# Side-chain substitutions in a nanobody designed against 3-methyladenine DNA glycosylase

The target is 3-methyladenine DNA glycosylase from Pseudomonadota: MALRSFTDIITETAALKGGMDAINARLITPKTPDEIRKIPSDRWLSAMTMCVFQAGFSWKVIENKWPNFETAYDGFDIGRWSMMHDEDIDRLMATDGLVAHAPKIRSVGPNAHFLCQIEEDHGTVGAWFADWQIADYCDNLRIVQKGGSRLGGKTGQMFLRRMGVDTLVFSNDVIKALGREGVVSKMPSSGKDFTSVQDAINQWHGETGRPLTQISQILALSVG

The starting binder is a nanobody, numbered sequentially along its chain: QLQLQESGPGLVKPSETLSLTCTVSGGPVLMEYVFGGWIRQPPGKGLEWIGDIYYEGLTYYNPSLENRVTISVDTSKNQFSLKLSSVTAADTAVYYCARAEQNEEGRIRSEVRGQGTLVTVSS

The predicted pose of the binder on its target:
């Protein structure tokens, strides 16, 4: 089964969107491995927590309240929050200026623990994310989604994109495009689905040298 | 076709609780990126946002009203509701319910609003 070249997809998309200059103006460049490696662990937990709170809620409300979260979570130290206790949850539920949602508040403990384990295994949290290769993307995404709390679905992908990690986000438009290309017809969930996606992005990256982030954006633009 | 219809008493006595229901047809009342909300327009004034209800029942209320507002959902009836306690004449307004979709970037993608219902607070 022959996968269509990404060069052909780009050419078609440019014709739809007013040329390559119009496309290029929308493309995001992910952070370099050196930039990612330098991100402190507390920033990973802060972003992860923000994405958890934004899921199924107002993103703008959470953004506006974020200084309160930073204060209440004492700057999101991963060691501190890996030891989260019931008294912490009770206090945070009662703290003015936060969102009183016990499951989202509770997620911070397991997520801090997950980051602590990455730090133990790799020296720093940033070192693990910095070393991600496109060929391992789906396996690494699944580690994040399964190893964290409430990072399933799009939440974990948006967390990665927000941190500047090279990502493919399974938006409705990306899924439509992948279906058009015969890769998957819905949100990937099985190992077979993720293998099909991984094979496609490996080929498309190999053909173009483009980061996953731009492959994802061009796919979305090709249907929308 | 998605439609919203407000229902409830048009007259409420001071100090009592204003109670309205929004019935949604043509789609589920709430979904992961779909939320409900209430807005009002007092006579001769602009629109005032009251509050929203989101997936899993999370709410966010206008801070000026939050001590008096409860928004809830009944998924079995495909409805969401507003209760505003301790009303005064200042709460007389046309009340609208709305249902909106927030995209993956947090921006409103679409919005549907009911026709509105006048609630008068009077002895």
């Amino acid at each position: 089964m022959a996968l269509r070249s990404f060069t052909d997809i780009i050419t078609e998309t440019a014709a739809l969107k007013g040329g390559m200059d119009a496309i290029n103006a929308r493309l995001i460049t992910p952070k370099t491995p050196d930039e990612i490696r330098k991100i402190p662990s507390d920033r990973w937990l802060s972003a992860m927590t923000m994405c958890v709170f934004q899921a199924g809620f107002s993103w703008k409300v959470i953004e506006n309240k974020w200084p309160n979260f930073e204060t209440a979570y004492d700057g999101f130290d991963i060691g501190r929050w890996s030891m989260m206790h019931d008294e912490d949850i009770d206090r945070l539920m009662a703290t003015d200026g936060l969102v009183a949602h016990a499951p989202k508040i509770r997620s911070v403990g397991p997520n801090a623990h997950f980051l602590c384990q990455i730090e133990e295994d790799h020296g720093t949290v940033g070192a693990w994310f910095a070393d991600w290769q496109i060929a391992d993307y789906c396996d690494n995404l699944r580690i994040v989604q399964k190893g964290g709390s409430r990072l399933g679905g799009k939440t974990g992908q948006m967390f990665l994109r927000r941190m500047g990690v090279d990502t493919l986000v399974f938006s409705n438009d990306v899924i439509k495009a992948l279906g058009r290309e015969g890769v998957v017809s819905k949100m990937p969930s099985s190992g077979k689905d993720f293998t099909s996606v991984q094979d496609a992005i490996n080929q498309w990256h190999g053909e173009t040298g483009r980061p996953l982030t731009q492959i994802s954006q061009i796919l979305a633009l090709s249907v929308g | 076709q998605l439609q919203l219809q407000e229902s409830g008493p048009g007259l409420v006595k001071p100090s009592e609780t204003l109670s309205l229901t929004c019935t949604v047809s043509g789609g589920p009342v709430l979904m992961e990126y779909v939320f409900g909300g209430w807005i009002r327009q007092p006579p001769g004034k602009g629109l005032e946002w009251i509050g929203d209800i989101y997936y899993e029942g999370l709410t966010y209320y206008n801070p000026s009203l939050e001590n008096r507002v409860t928004i809830s959902v009944d998924t079995s009836k495909n409805q969401f509701s507003l209760k505003l306690s301790s009303v005064t004449a200042a709460d007389t307004a046309v009340y609208y319910c709305a249902r909106a979709e927030q995209n993956e970037e947090g921006r409103i993608r679409s919005e549907v609003r009911g026709q509105g219902t006048l609630v008068t607070v009077s002895s």

All structures and binding effects described here are computed predictions, and none has been measured at the bench.

1. If the binder acquires Y60M, the complex is predicted to be less stable. In the starting design, Y60 in CDR2 rests against the target's F57 and V61. With methionine there, the binder can no longer be placed on the target with confidence, so there are no new contacts to inspect. Methionine is hydrophobic but flexible, and it may present too poorly defined a surface to this patch. The starting design remains the incumbent, the best design so far.

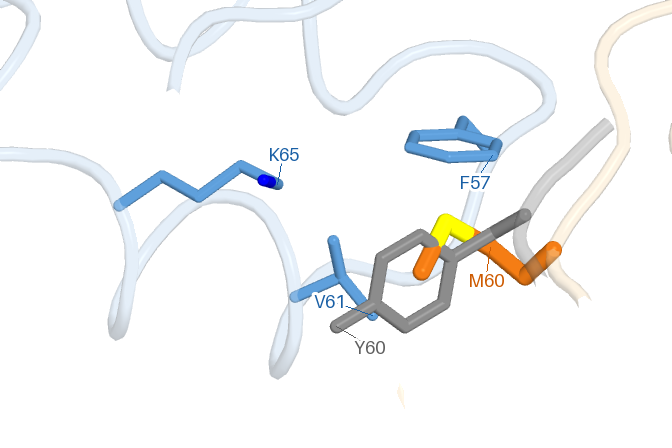
Y60M beside target residues F57, V61 and K65, with the old side chain in gray, the new one in orange and the target's residues in blue. Only one of the repeated predictions is pictured each time, with dashes for its possible hydrogen bonds; a bond that most other predictions lack is treated as absent in the text.

2. The E32Y variant is computed to be detrimental. E32, in CDR1, only grazes the target's G56, yet replacing it with tyrosine leaves the binding orientation uncertain. So faint an original contact does little to explain the result. The incumbent keeps its glutamate.

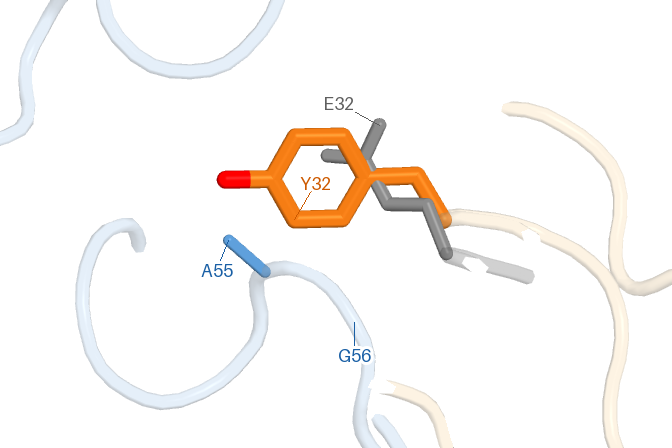
E32Y with target residues A55 and G56.

3. With Y33W in place, the binder roughly matches the incumbent in predicted binding. Y33 in CDR1 lies against the target's K154, and tryptophan keeps that contact while also reaching the target's W59. Either ring can cover the hydrocarbon stretch of a lysine, which may be what matters here. The added contact brings no clear gain, and Y33 stays.

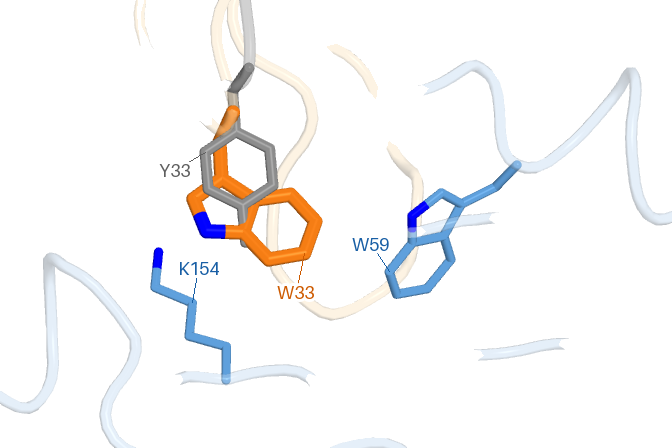
Y33W with target residues W59 and K154.

4. The model estimates that L58I diminishes binding. L58 in CDR2 nestles among the target's F57, V99, H101 and K104, whereas the isoleucine variant has no reliable placement. The two side chains are isomers, but isoleucine branches one carbon closer to the backbone. The likely lesson is that this site selects for shape as well as hydrophobicity. Leucine is retained.

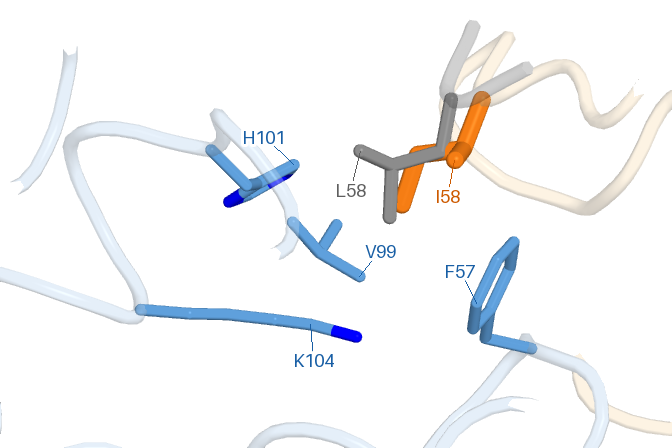
L58I among target residues F57, V99, H101 and K104.

5. Should the binder take on Q102R, a less stable complex is expected. Q102 in CDR3 hydrogen-bonds to the target's backbone at F57 and W59. With arginine, the model cannot settle on a trustworthy arrangement of the two proteins. Backbone groups offer little freedom to adjust, so a longer, charged side chain may be unable to meet them at the same distance and angle. The substitution is dropped.

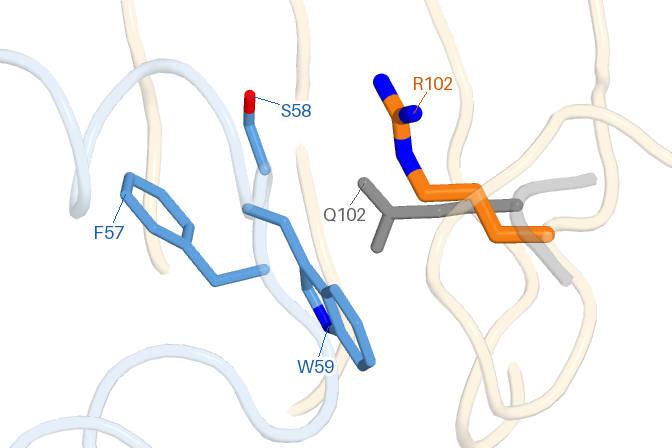
Q102R near target residues F57, S58 and W59.

6. For the Y60V variant, the computed verdict is beneficial. Valine touches the same target residues as tyrosine, F57 and V61, with a much smaller side chain. Since methionine fares worse at this position, hydrophobicity alone cannot be the explanation. A compact, branched group with few conformations plausibly fits the patch better than either a long chain or a bulky ring. Y60V is carried forward in the new incumbent.

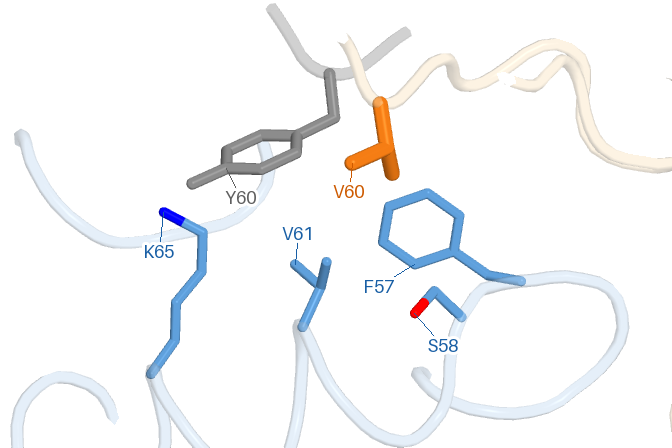
Y60V with target residues F57, S58, V61 and K65.

7. With E32Y introduced on the V60 background, the binder is predicted to do about as well as the incumbent. The glutamate brushes the target's A55, G56 and T155, while tyrosine sits more fully against A55 and G56. The same substitution is unfavorable in variant 2, and the backgrounds differ only at position 60, so an effect can depend on the rest of the binder. E32 stays.

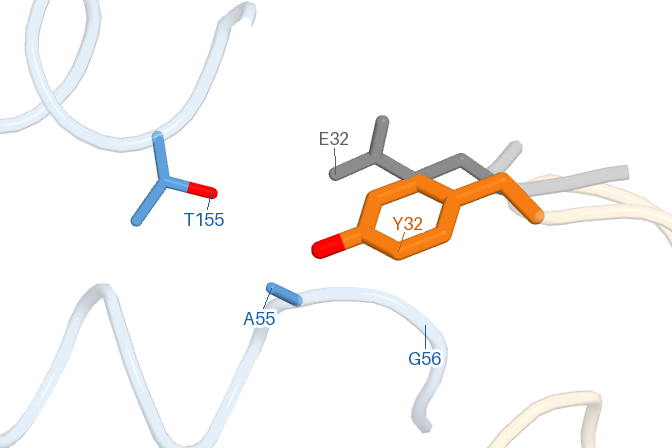
E32Y alongside target residues A55, G56 and T155.

8. By the model's estimate, G36V boosts binding. Neither glycine nor valine at this CDR1 position makes a lasting contact with the target, so the interface offers no direct explanation. Valine restricts the backbone more than glycine and could fill space within the nanobody, but that is conjecture. G36V joins Y60V in the incumbent.

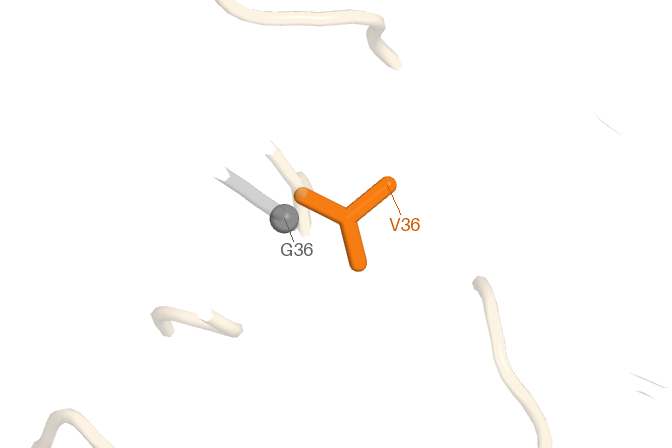
G36V, with no target residue near enough to be drawn.

9. Assuming the binder acquires E105W, the modelled complex becomes more stable. E105 in CDR3 makes only glancing contact with the target's W59, whereas tryptophan lies against the target's M158 and R161. A broad indole ring suits both a methionine side chain and the flat, charged end of an arginine. The gain probably comes from giving a little-used position a real surface to cover. This variant becomes the incumbent.

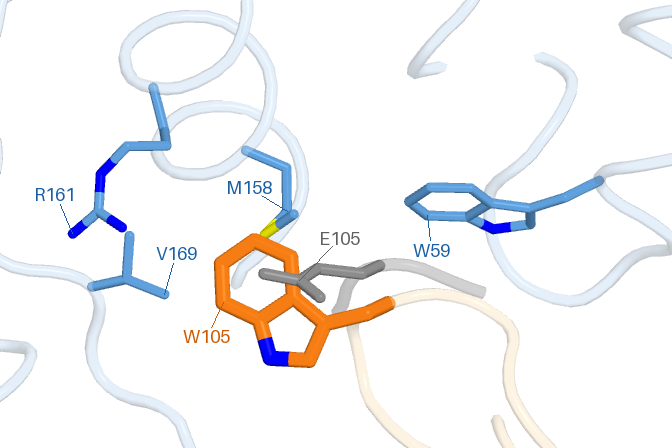
E105W with target residues W59, M158, R161 and V169.

10. The E104D variant is predicted to be strongly detrimental. In the incumbent, the binder's E104 in CDR3 forms a salt bridge with the target's K154, leans on K154 and S171, and hydrogen-bonds to the backbone of N172. Aspartate keeps the interactions with K154 but loses those with S171 and N172, and the binder's W105 also loses contact with the target's R161. Because the charge is unchanged, the missing methylene suggests that reach is critical. E104 is kept.

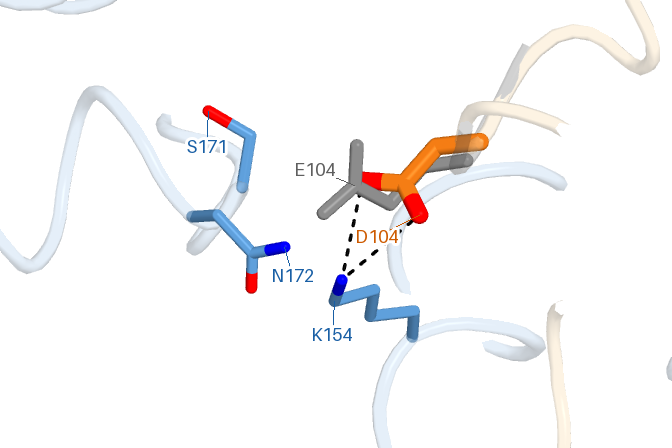
E104D with target residues K154, S171 and N172.

11. With G106F in place, the binder falls far below the incumbent in predicted binding. Both residues merely skim the target's W59 from CDR3, but the binder shifts on the target. Its Q102 gains packing and a backbone hydrogen bond with W59, and its R107 gains a salt bridge with the target's E63. Meanwhile, E104 loses its bond to the target's N172, and W105 leaves the target's M158. Glycine may permit a loop shape that seats those two neighbors, and the new contacts apparently cannot compensate. G106 stays.

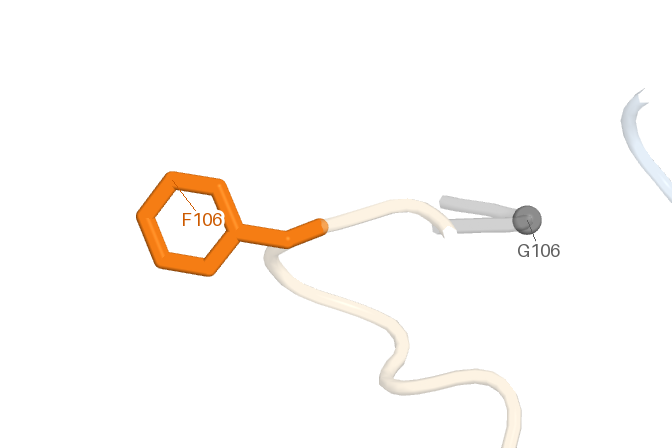
G106F, with the old binder laid onto the new pose and no target residue close enough to be drawn.

12. The model estimates that M31S strengthens binding. This CDR1 position has no persistent contact with the target before or after the substitution. The differences appear in CDR2, where Y55 now rests on the target's G56 and E56 gives up a hydrogen bond to the target's H101. A small polar residue may let the neighboring loops settle differently, though the contacts do not establish why that helps. M31S enters the incumbent.

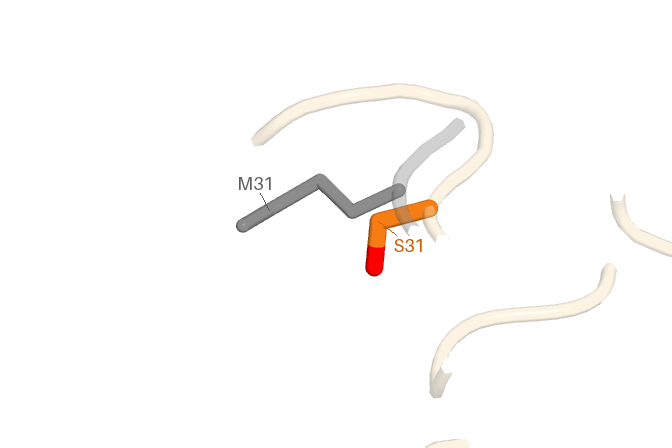
M31S, with no target residue within drawing distance.

13. If the binder takes on Q102I, the complex is expected to lose stability. The incumbent's glutamine hydrogen-bonds to the backbone of the target's F57. Isoleucine has no polar side-chain group and makes no sustained contact, and the return of the bond between the binder's E56 and the target's H101 does not make up the loss. Together with Q102R, this suggests a need for a hydrogen-bonding group of suitable length. The incumbent is unchanged.

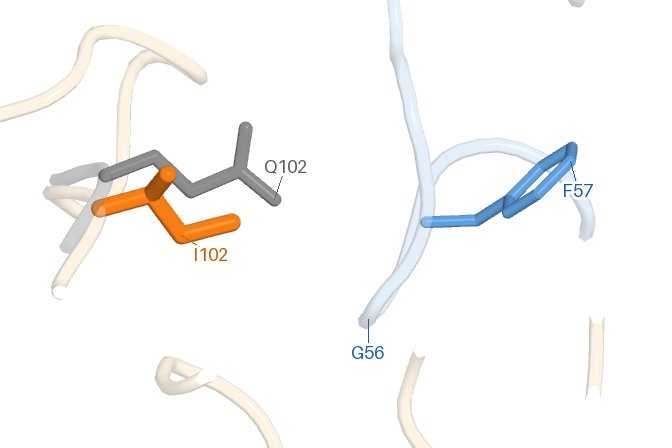
Q102I next to target residues G56 and F57.

14. For E56Q, the computed verdict is highly detrimental. E56 in CDR2 forms a salt bridge with the target's R150, and glutamine replaces it with a hydrogen bond to the same residue. The side chains are nearly the same size, which makes this a fairly clean test of charge. The negative charge appears to matter greatly, and glutamate is retained.

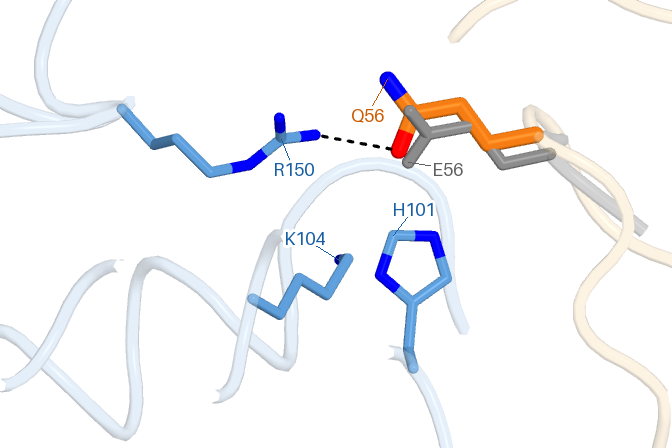
E56Q with target residues H101, K104 and R150.

15. Carrying Y54R, the binder is predicted to underperform the incumbent by a wide margin. Y54 in CDR2 lies along the target's G56, F57 and S58, while the arginine variant cannot be positioned with any certainty. A flat, rigid ring probably covers this stretch of loop in a way that a flexible, charged chain cannot. Y54 stays.

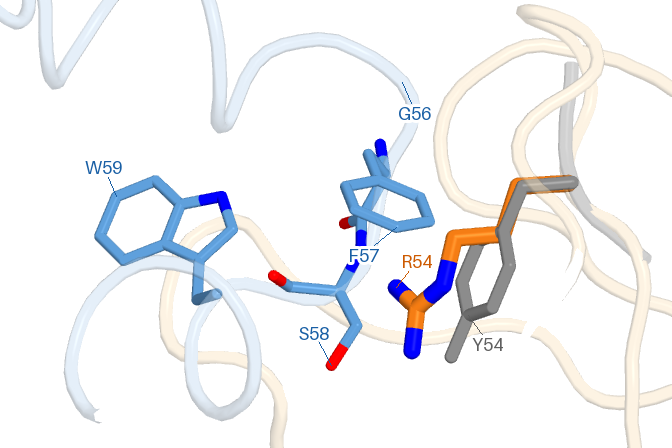
Y54R, with the variant laid onto the earlier design's pose, beside target residues G56, F57, S58 and W59.

16. In the model's estimate, E104Y weakens binding. Tyrosine touches the target's K154, M158, V169 and S171, makes a backbone hydrogen bond with K154, and hydrogen-bonds to Q157. It gives up the salt bridge to K154 and the bond to the N172 backbone, and its wider footprint does not seem to repay them. Read alongside E104D, this suggests that the position needs both the charge and the length of glutamate. The incumbent stands.

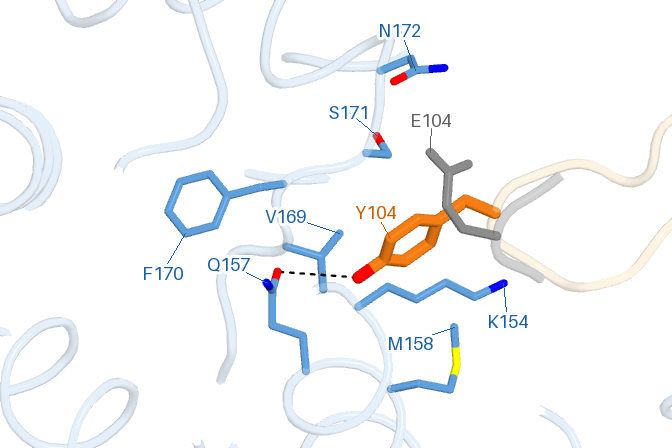
E104Y among target residues K154, Q157, M158, V169, S171 and N172.

The best design overall is variant 12, which combines M31S, G36V, Y60V and E105W. It is predicted to bind far better than the starting design, and its interface is modelled with confidence.

Its sequence is: QLQLQESGPGLVKPSETLSLTCTVSGGPVLSEYVFVGWIRQPPGKGLEWIGDIYYEGLTVYNPSLENRVTISVDTSKNQFSLKLSSVTAADTAVYYCARAEQNEWGRIRSEVRGQGTLVTVSS

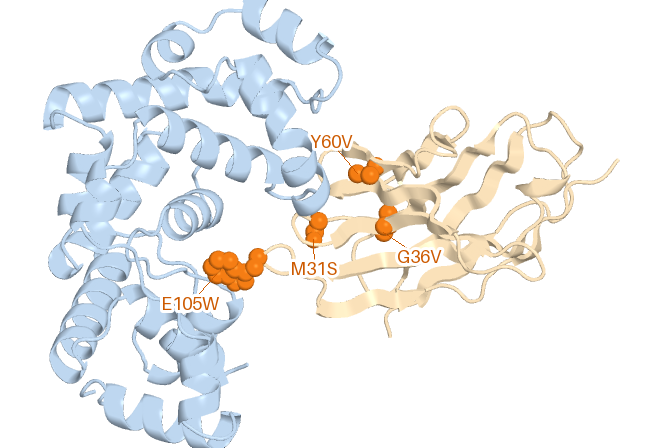
The whole final complex, with the target in pale blue, the binder in pale orange and the side chains that differ from the start as orange spheres.

The predictions favor a binder that covers the target's loop around F57 with closely fitting side chains. In CDR2, that means an aromatic Y54 along the target's G56 to S58, Y55 against G56, leucine at 58 against F57, V99 and H101, and a compact valine at 60 against F57 and V61. From CDR3, glutamine at 102 supplies a hydrogen bond to the backbone of the same loop.

They also favor glutamates opposite the target's positive charges: the binder's E56 at R150, and its E104 at K154 with enough reach for the N172 backbone. Nearby, the binder does well with tyrosine or tryptophan at 33 against the target's K154, and with tryptophan at 105, which in the final design covers the target's M158, R161 and V169. Serine at 31, valine at 36 and glycine at 106 are preferred despite little or no direct contact.

The changes to avoid, on these predictions, are removing the charge at binder position 56 or 104, shortening E104, placing arginine at 54 or 102, isoleucine at 58 or 102, methionine at 60, or phenylalanine at 106. Extra contacts bring no predicted gain at 32 or 33, and apparently conservative swaps such as E104D and E56Q are among the most costly.